# Side-chain swaps in a minibinder against a DUF4232 protein

The target is a DUF4232 domain-containing protein from Micrococcaceae.

Target sequence: MKLNLTNKGSDPCILRGYPGVSLVAEATGAPIGAPAARDDSAGVVDVLLAPGQTGTAVLRYTQARNYQGCAPVDAAGYRIYPPEDTDSLFIPEPTTACSNADITLLSIGAFQPA

Starting binder: DGPEAEGRYRLELERPDGRRLIVEYRRRGRISRRRMALILAYFERNRDNPEMRAQLEELRRRRGAPYARIYDAVYLNQ

Modelled complex:
Amino acid sequence: MKLNLTNKGSDPCILRGYPGVSLVAEATGAPIGAPAARDDSAGVVDVLLAPGQTGTAVLRYTQARNYQGCAPVDAAGYRIYPPEDTDSLFIPEPTTACSNADITLLSIGAFQPA
Amino acid sequence: DGPEAEGRYRLELERPDGRRLIVEYRRRGRISRRRMALILAYFERNRDNPEMRAQLEELRRRRGAPYARIYDAVYLNQ
């Protein structure tokens, strides 16, 4: 999966670092289990987004059924924090989460130029 | 602190099957001095690109003084 972030405004912005990603049972709910682990295989860079430009971060979900110790919980979707942002967004996408904090289903890369 | 801005953004989750899930959102606040410095460095690095110069000229026209100062620093060596 890819998270594509587009600047729809009139001022340029710098996109840098990792979004926060968690699975949640509802749009306003607490995270289920562990948040996405950072995948540092691509380096952290400054990505300038002029108006209309897009940056991309790679999101991977590993199926919960691949983990024998998983305590499965139905998630309604993803909670996403853009880098350096204190406010979250919700994307509805039903999937299976693990309530176990020691199981990491998600990995997230740093934002790169599109 | 830098100028007041209203940021508009589109976040898209692009799935392997080609489905796209879209959220549009806004953020208000000041553009930090760090962010302004990074913007300056970007335009300086791309000073020979005519498209980038045109973008900065449009920003200067639409947003005023902070981008006018960046333009002067990049192209007038000030």

All structures and binding outcomes here are computed predictions; none has been measured.

## Trial 1: E12T and Y25M

Problem: Binder E12, in strand 1, hydrogen-bonds to target N4; Y25, in strand 2, rests against target L5, P82 and L89. Would E12T with Y25M give a better predicted binder?

Solution: No, a worse one, so the starting design remains the incumbent, the best so far. T12 keeps only the backbone bond, and M25 only the L89 contact. Either loss could be responsible.

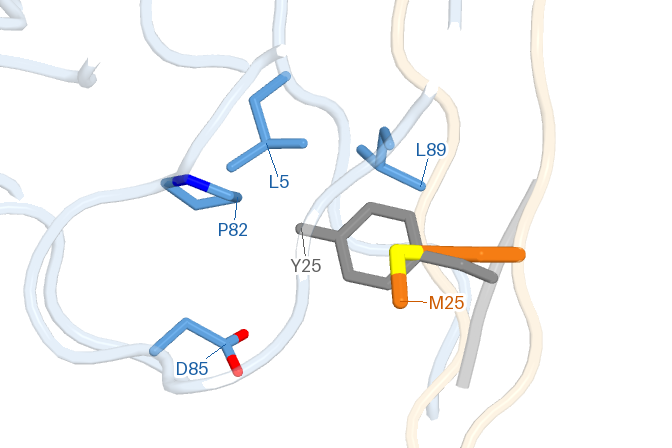
Y25M, with the old side chain gray, the new one orange, and target L5, P82, D85 and L89 blue. Only one of the repeated predictions is pictured each time, with dashes for its possible hydrogen bonds; a bond that most other predictions lack is treated as absent in the text.

## Trial 2: E14Q, R15K and L21A

Problem: In the binder's strands, E14 contacts target K2 and N4, R15 salt-bridges target E93, and L21 touches target I91 and E93. Do E14Q, R15K and L21A reduce the predicted hold?

Solution: No, it is about the same, and the incumbent stays. Q14 keeps the hydrogen bonds and K15 the salt bridge, while A21 only grazes the target. The preserved polar contacts may explain the tolerance.

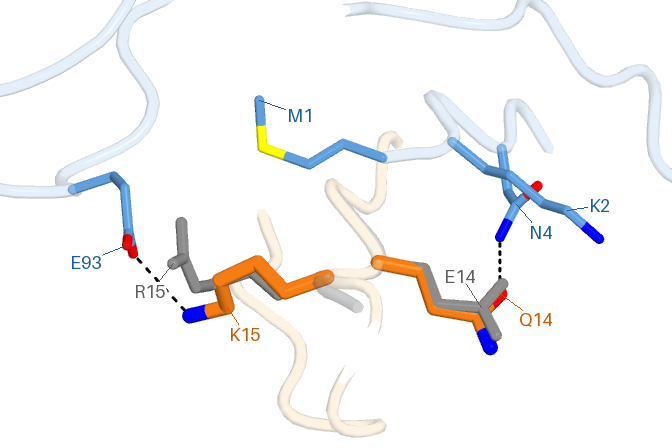
E14Q and R15K beside target M1, K2, N4 and E93.

## Trial 3: L13N

Problem: Binder L13, in strand 1, nestles among target M1, L3, Y78 and I91. Does L13N push predicted affinity up or down?

Solution: Far down, and the binder can no longer be placed reliably. Polar asparagine probably suits this hydrophobic patch poorly.

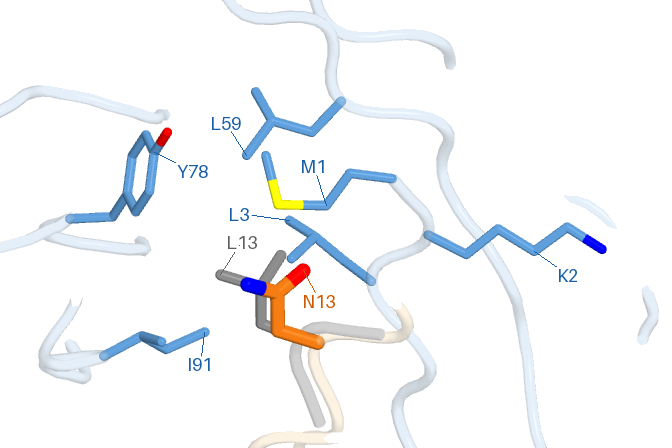
L13N among target M1, L3, Y78 and I91.

## Trial 4: Y25F

Problem: Binder Y25 lays its ring against target L5, P82 and L89. Would ordering Y25F give a better predicted binder?

Solution: No, an equivalent one, so the swap is not kept. F25 touches the same residues, suggesting that the hydroxyl is dispensable.

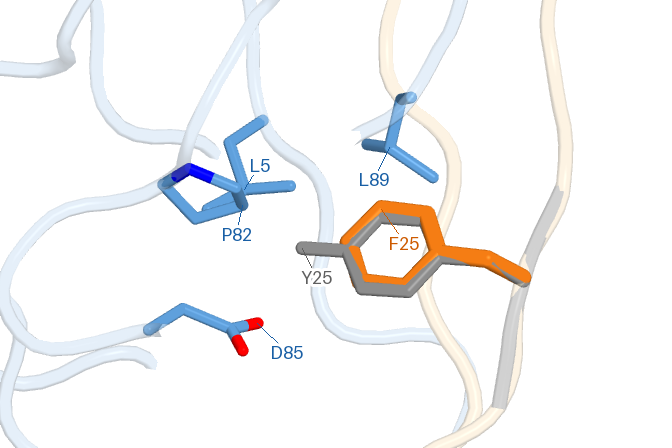
Y25F beside target L5, P82 and L89.

## Trial 5: Y9M and E12D

Problem: In binder strand 1, Y9 touches target L5 and E12 bonds to target N4. Do Y9M and E12D loosen the modelled hold?

Solution: Yes, it is reduced. Yet M9 reaches target N7 and C13 as well as L5, and D12 keeps the bonds to N4. These contacts do not explain the decline.

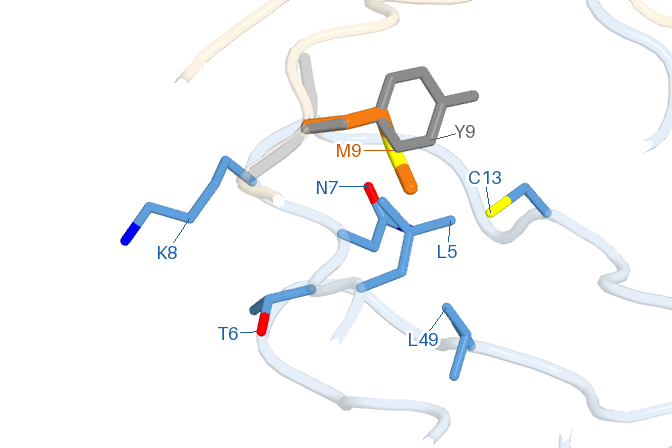
Y9M near target L5, N7 and C13.

## Trial 6: Y9F, Y25F and Q55L

Problem: Binder Y9 and Y25 share target L5, with Y25 also on P82 and L89. Binder Q55, in helix 2, grazes target A50 and Q53. Which way do Y9F, Y25F and Q55L move predicted affinity?

Solution: Up, and all three enter the incumbent. F9 adds target N7 and C13, F25 keeps its partners, and L55 meets target P51. Better nonpolar packing is plausible. Y25F alone is neutral, which points toward the other swaps without separating them.

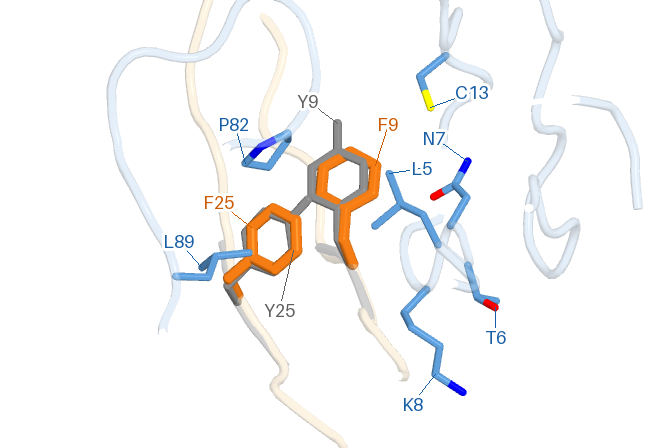
Y9F and Y25F with target L5, N7, C13, P82 and L89.

## Trial 7: Y42W and R63H

Problem: Binder Y42, in helix 1, leans on target L48; R63, in helix 2, salt-bridges target D11. Would Y42W with R63H be expected to improve on the incumbent?

Solution: Yes, the predicted binder is better, and both swaps carry forward. W42 spans target L48 and A50, while H63 rests against D11 and hydrogen-bonds to it. The broader ring, the new bond or both may help.

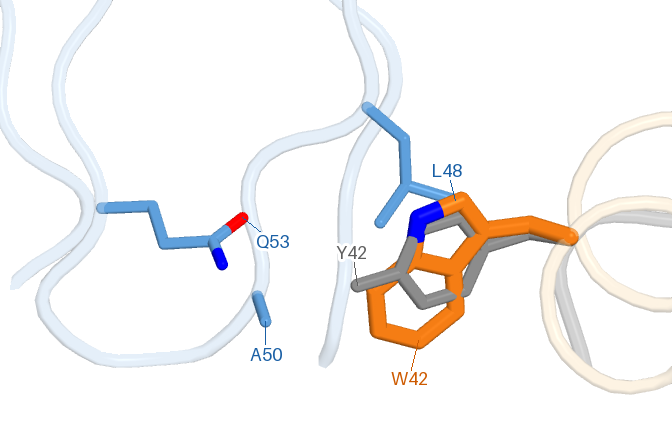
Y42W beside target L48, A50 and Q53.

## Trial 8: H63Y and Y67W

Problem: Binder H63 bonds to target D11, and Y67, in helix 3, skims target P12. Do H63Y and Y67W weaken the computed hold?

Solution: Yes, it weakens. Y63 touches target S10 and P51; W67 bonds to the S10 backbone and covers D11, P12, A50 and P51. The extra packing may not repay the loss of histidine's hydrogen bond.

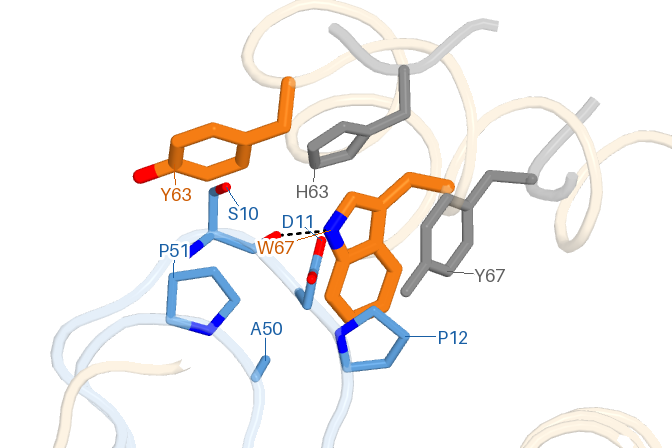
H63Y and Y67W near target S10, D11, P12 and P51, with the old binder laid onto the new pose.

## Trial 9: L13E

Problem: Binder L13 sits against target M1, L3, Y78 and I91. Does L13E raise or lower predicted affinity?

Solution: It lowers it. E13 retains only M1 and brings its negative charge near target E93. Repulsion may contribute, but lost hydrophobic packing would account for both this result and L13N.

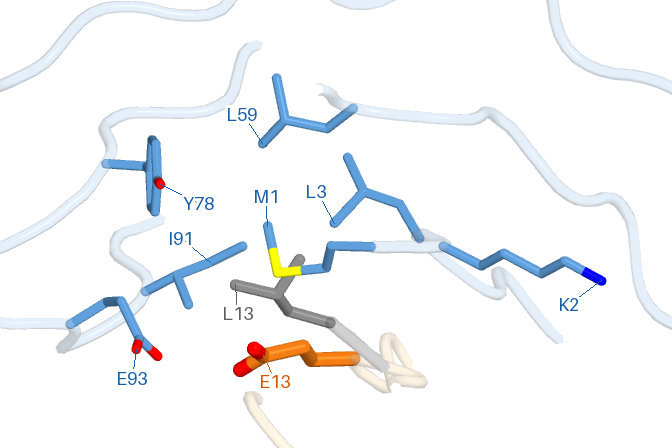
L13E among target M1, L3, Y78, I91 and E93.

## Trial 10: V23A

Problem: Binder V23, in strand 2, contacts target L89 and I91. Would ordering V23A yield a better predicted binder?

Solution: No, a far worse one. A23 scarcely reaches target L89, F90 and I91. Removing valine's methyl groups probably leaves a gap in the hydrophobic interface.

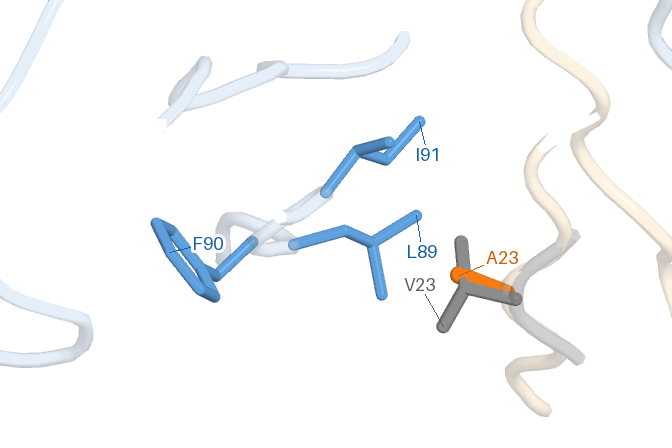
V23A facing target L89, F90 and I91.

## Trial 11: F9S and F25I

Problem: Binder F9 touches target L5, N7 and C13, while F25 touches target L5, P82 and L89. Do F9S and F25I reduce the predicted hold?

Solution: Yes, severely, and no dependable bound arrangement emerges. Removing both rings probably undoes the packing around target L5, though each swap's share is unknown.

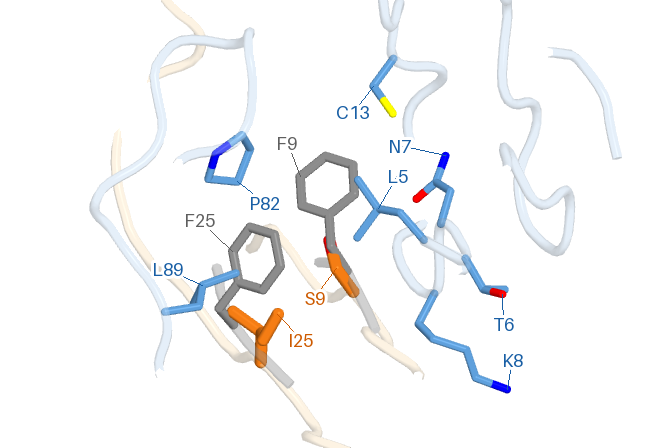
F9S and F25I with target L5, N7, C13, P82 and L89.

## Trial 12: G7F

Problem: Binder G7, in strand 1, has no lasting contact with the target. Does G7F send modelled affinity up or down?

Solution: Up, and F7 joins the incumbent. Its ring lies against target D11 and C13, probably covering surface that glycine cannot reach. Phenylalanine also favors a strand conformation more than glycine does, which may help.

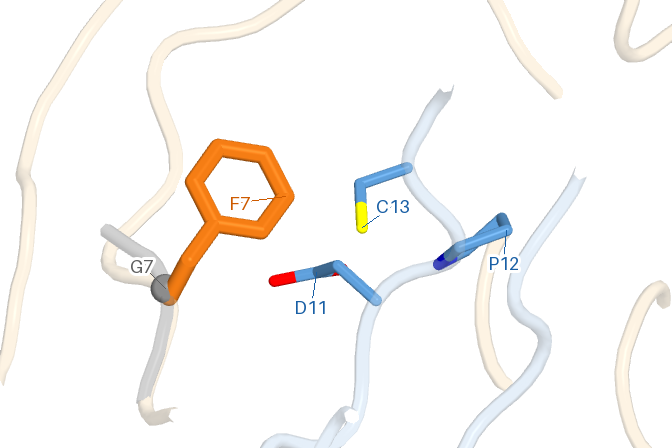
G7F beside target D11, P12 and C13.

## Trial 13: L21I

Problem: Binder L21, in strand 2, meets target I91 and E93. Would L21I make a better predicted binder?

Solution: No, a comparable one, so leucine stays. I21 keeps target I91 and trades E93 for P92, apparently an even exchange between similar side chains.

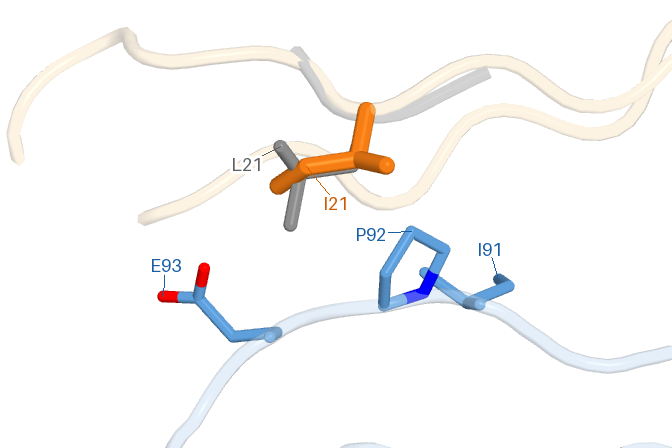
L21I near target I91, P92 and E93.

## Trial 14: A5L and R27A

Problem: Binder A5, in strand 1, touches target D11. Binder R27, in strand 2, salt-bridges target D85 and bonds to the D87 backbone. Do A5L and R27A lessen the expected hold?

Solution: Yes, it is reduced. Binder L5 still touches only D11, and A27 merely brushes target T86. Losing arginine's polar contacts is a likely cause, though it is not isolated.

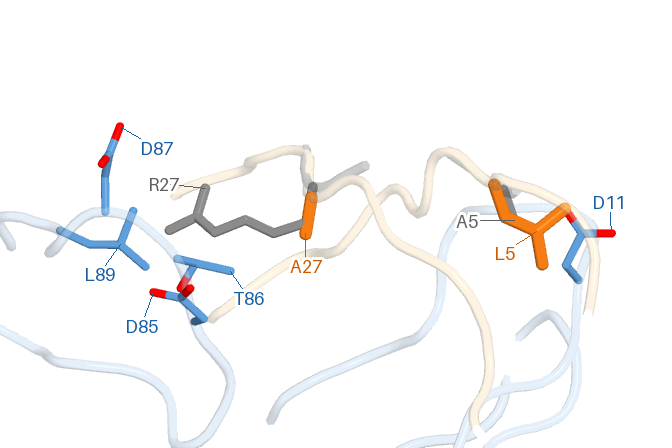
A5L and R27A with target D11, D85, T86 and D87.

## Trial 15: E6A, V23A and L59G

Problem: Binder E6, in strand 1, grazes target D11; V23 contacts target L89 and I91; and L59, in helix 2, covers target D11 and P12. Where do E6A, V23A and L59G take predicted affinity?

Solution: Far down. None of the new residues keeps a stable target contact. V23A is very damaging alone and could suffice here, leaving the other swaps' cost unclear.

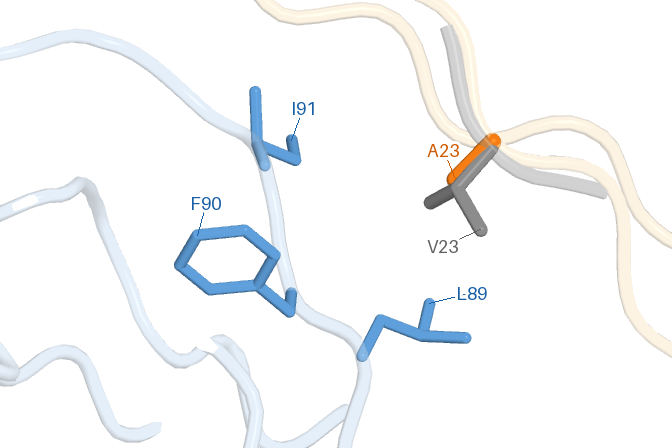
V23A opposite target L89, F90 and I91.

## Trial 16: E14M, V23W and F25L

Problem: Binder E14 contacts target K2 and N4, V23 meets target L89 and I91, and F25 spans target L5, P82 and L89. Would E14M, V23W and F25L give a better predicted binder?

Solution: No, a much worse one. M14 loses the N4 bond, W23 shifts to target I91 and P92, and L25 keeps only L89. All three are hydrophobic, so poor shape matching or the missing bond may be to blame.

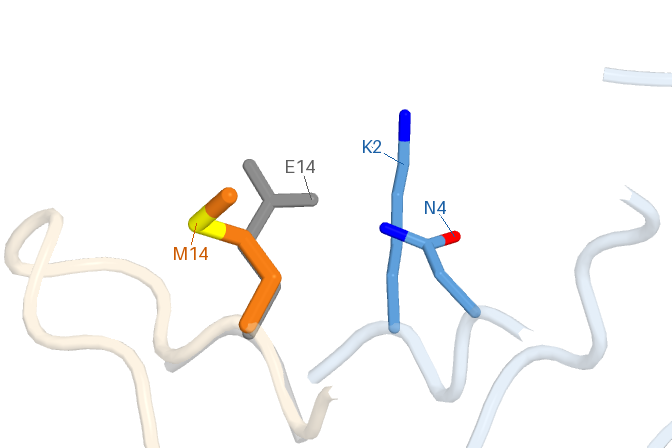
E14M beside target K2 and N4.

## Trial 17: R8D

Problem: Binder R8, in strand 1, pairs its backbone with target K8 and G9, and also lies against K8 with a further bond to its backbone. Does R8D reduce the modelled hold?

Solution: No, it is essentially unaffected, and the incumbent stands. D8 loses that further bond but keeps the pairing and packing, which seem to matter more here than charge.

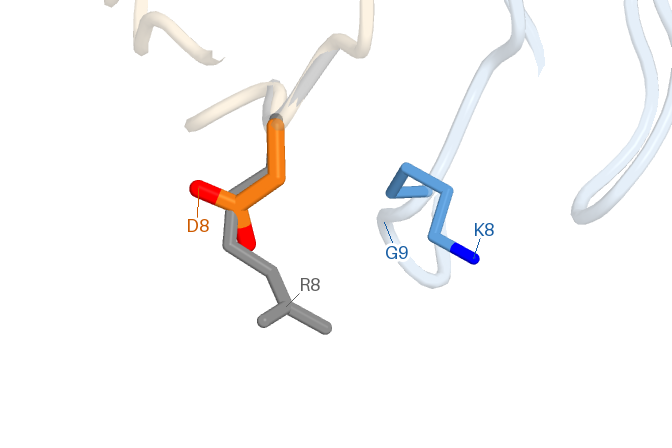
R8D alongside target K8 and G9.

## Trial 18: R19Y, R27K and R62Y

Problem: Binder R19 and R27, in strand 2, and R62, in helix 2, salt-bridge target E93, D85 and D11 respectively. R27 also bonds to target D87, and R62 to target S10. Do R19Y, R27K and R62Y push predicted affinity up or down?

Solution: Sharply down. Y19 hardly reaches E93, Y62 disengages, and K27 keeps D85 but loses D87. The combined loss of polar contacts is a plausible reason, as is binder V23 losing its packing.

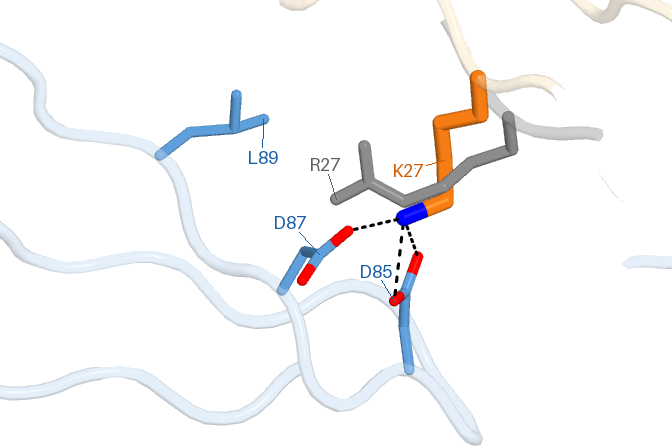
R27K near target D85, D87 and L89.

## Trial 19: F7Y and V23I

Problem: Binder F7 lies on target D11 and C13, and V23 on target L89 and I91. Would ordering F7Y with V23I give a better predicted binder?

Solution: No, an equivalent one, and neither swap is kept. Both residues retain their partners, suggesting room for an added hydroxyl and a slightly longer branch.

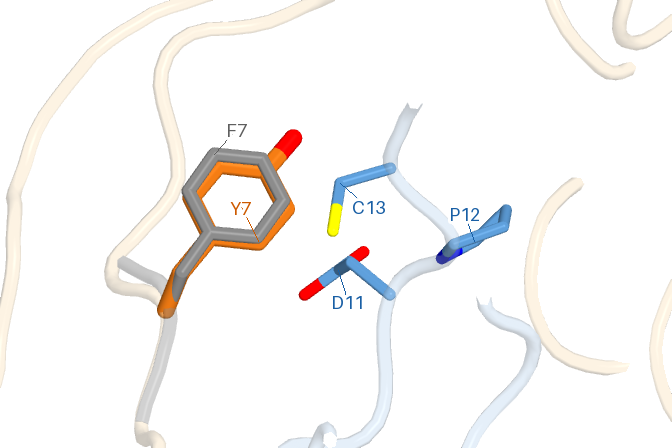
F7Y beside target D11, P12 and C13.

## The resulting design

The best design carries G7F, Y9F, Y25F, Y42W, Q55L and R63H, and is predicted to be a far better binder than the start.

Final sequence: DGPEAEFRFRLELERPDGRRLIVEFRRRGRISRRRMALILAWFERNRDNPEMRALLEELRRRHGAPYARIYDAVYLNQ

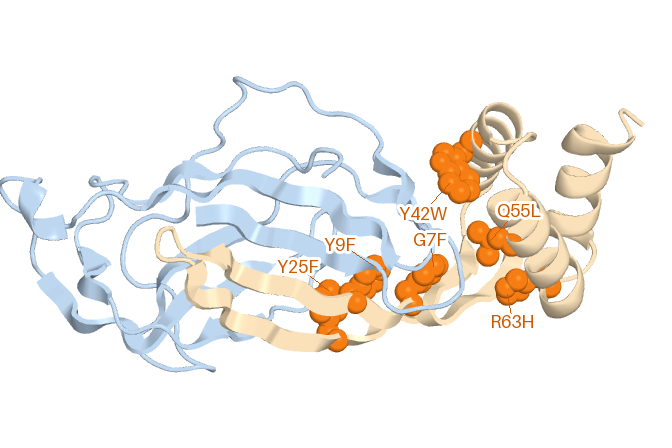
The final complex, with the target pale blue, the binder pale orange and side chains that differ from the start as orange spheres.

## What this target wants

The predictions favor a binder strand whose positions 8, 10, 12 and 14 pair through the backbone along target K2 to G9, with hydrophobic side chains beside it. Leucine suits binder position 13, against target M1, L3, Y78 and I91. Valine or isoleucine suits position 23, against target L89 and I91. Aromatic rings are favored at binder positions 9 and 25, around target L5, and at position 7, by target D11 and C13.

Around this core, the favored design has binder W42 and L55 on target L48, A50 and P51, and binder R19, R27, R62 and H63 facing acidic target residues. The evidence for these comes only from combined swaps. Binder positions 8 and 21 appear more forgiving.

The predictions argue against polar residues at binder position 13 and alanine at 23. Combinations that remove the rings at 9 or 25, or the arginines at 19, 27 and 62, also fare poorly, and added bulk does not reliably help even when it touches more of the target.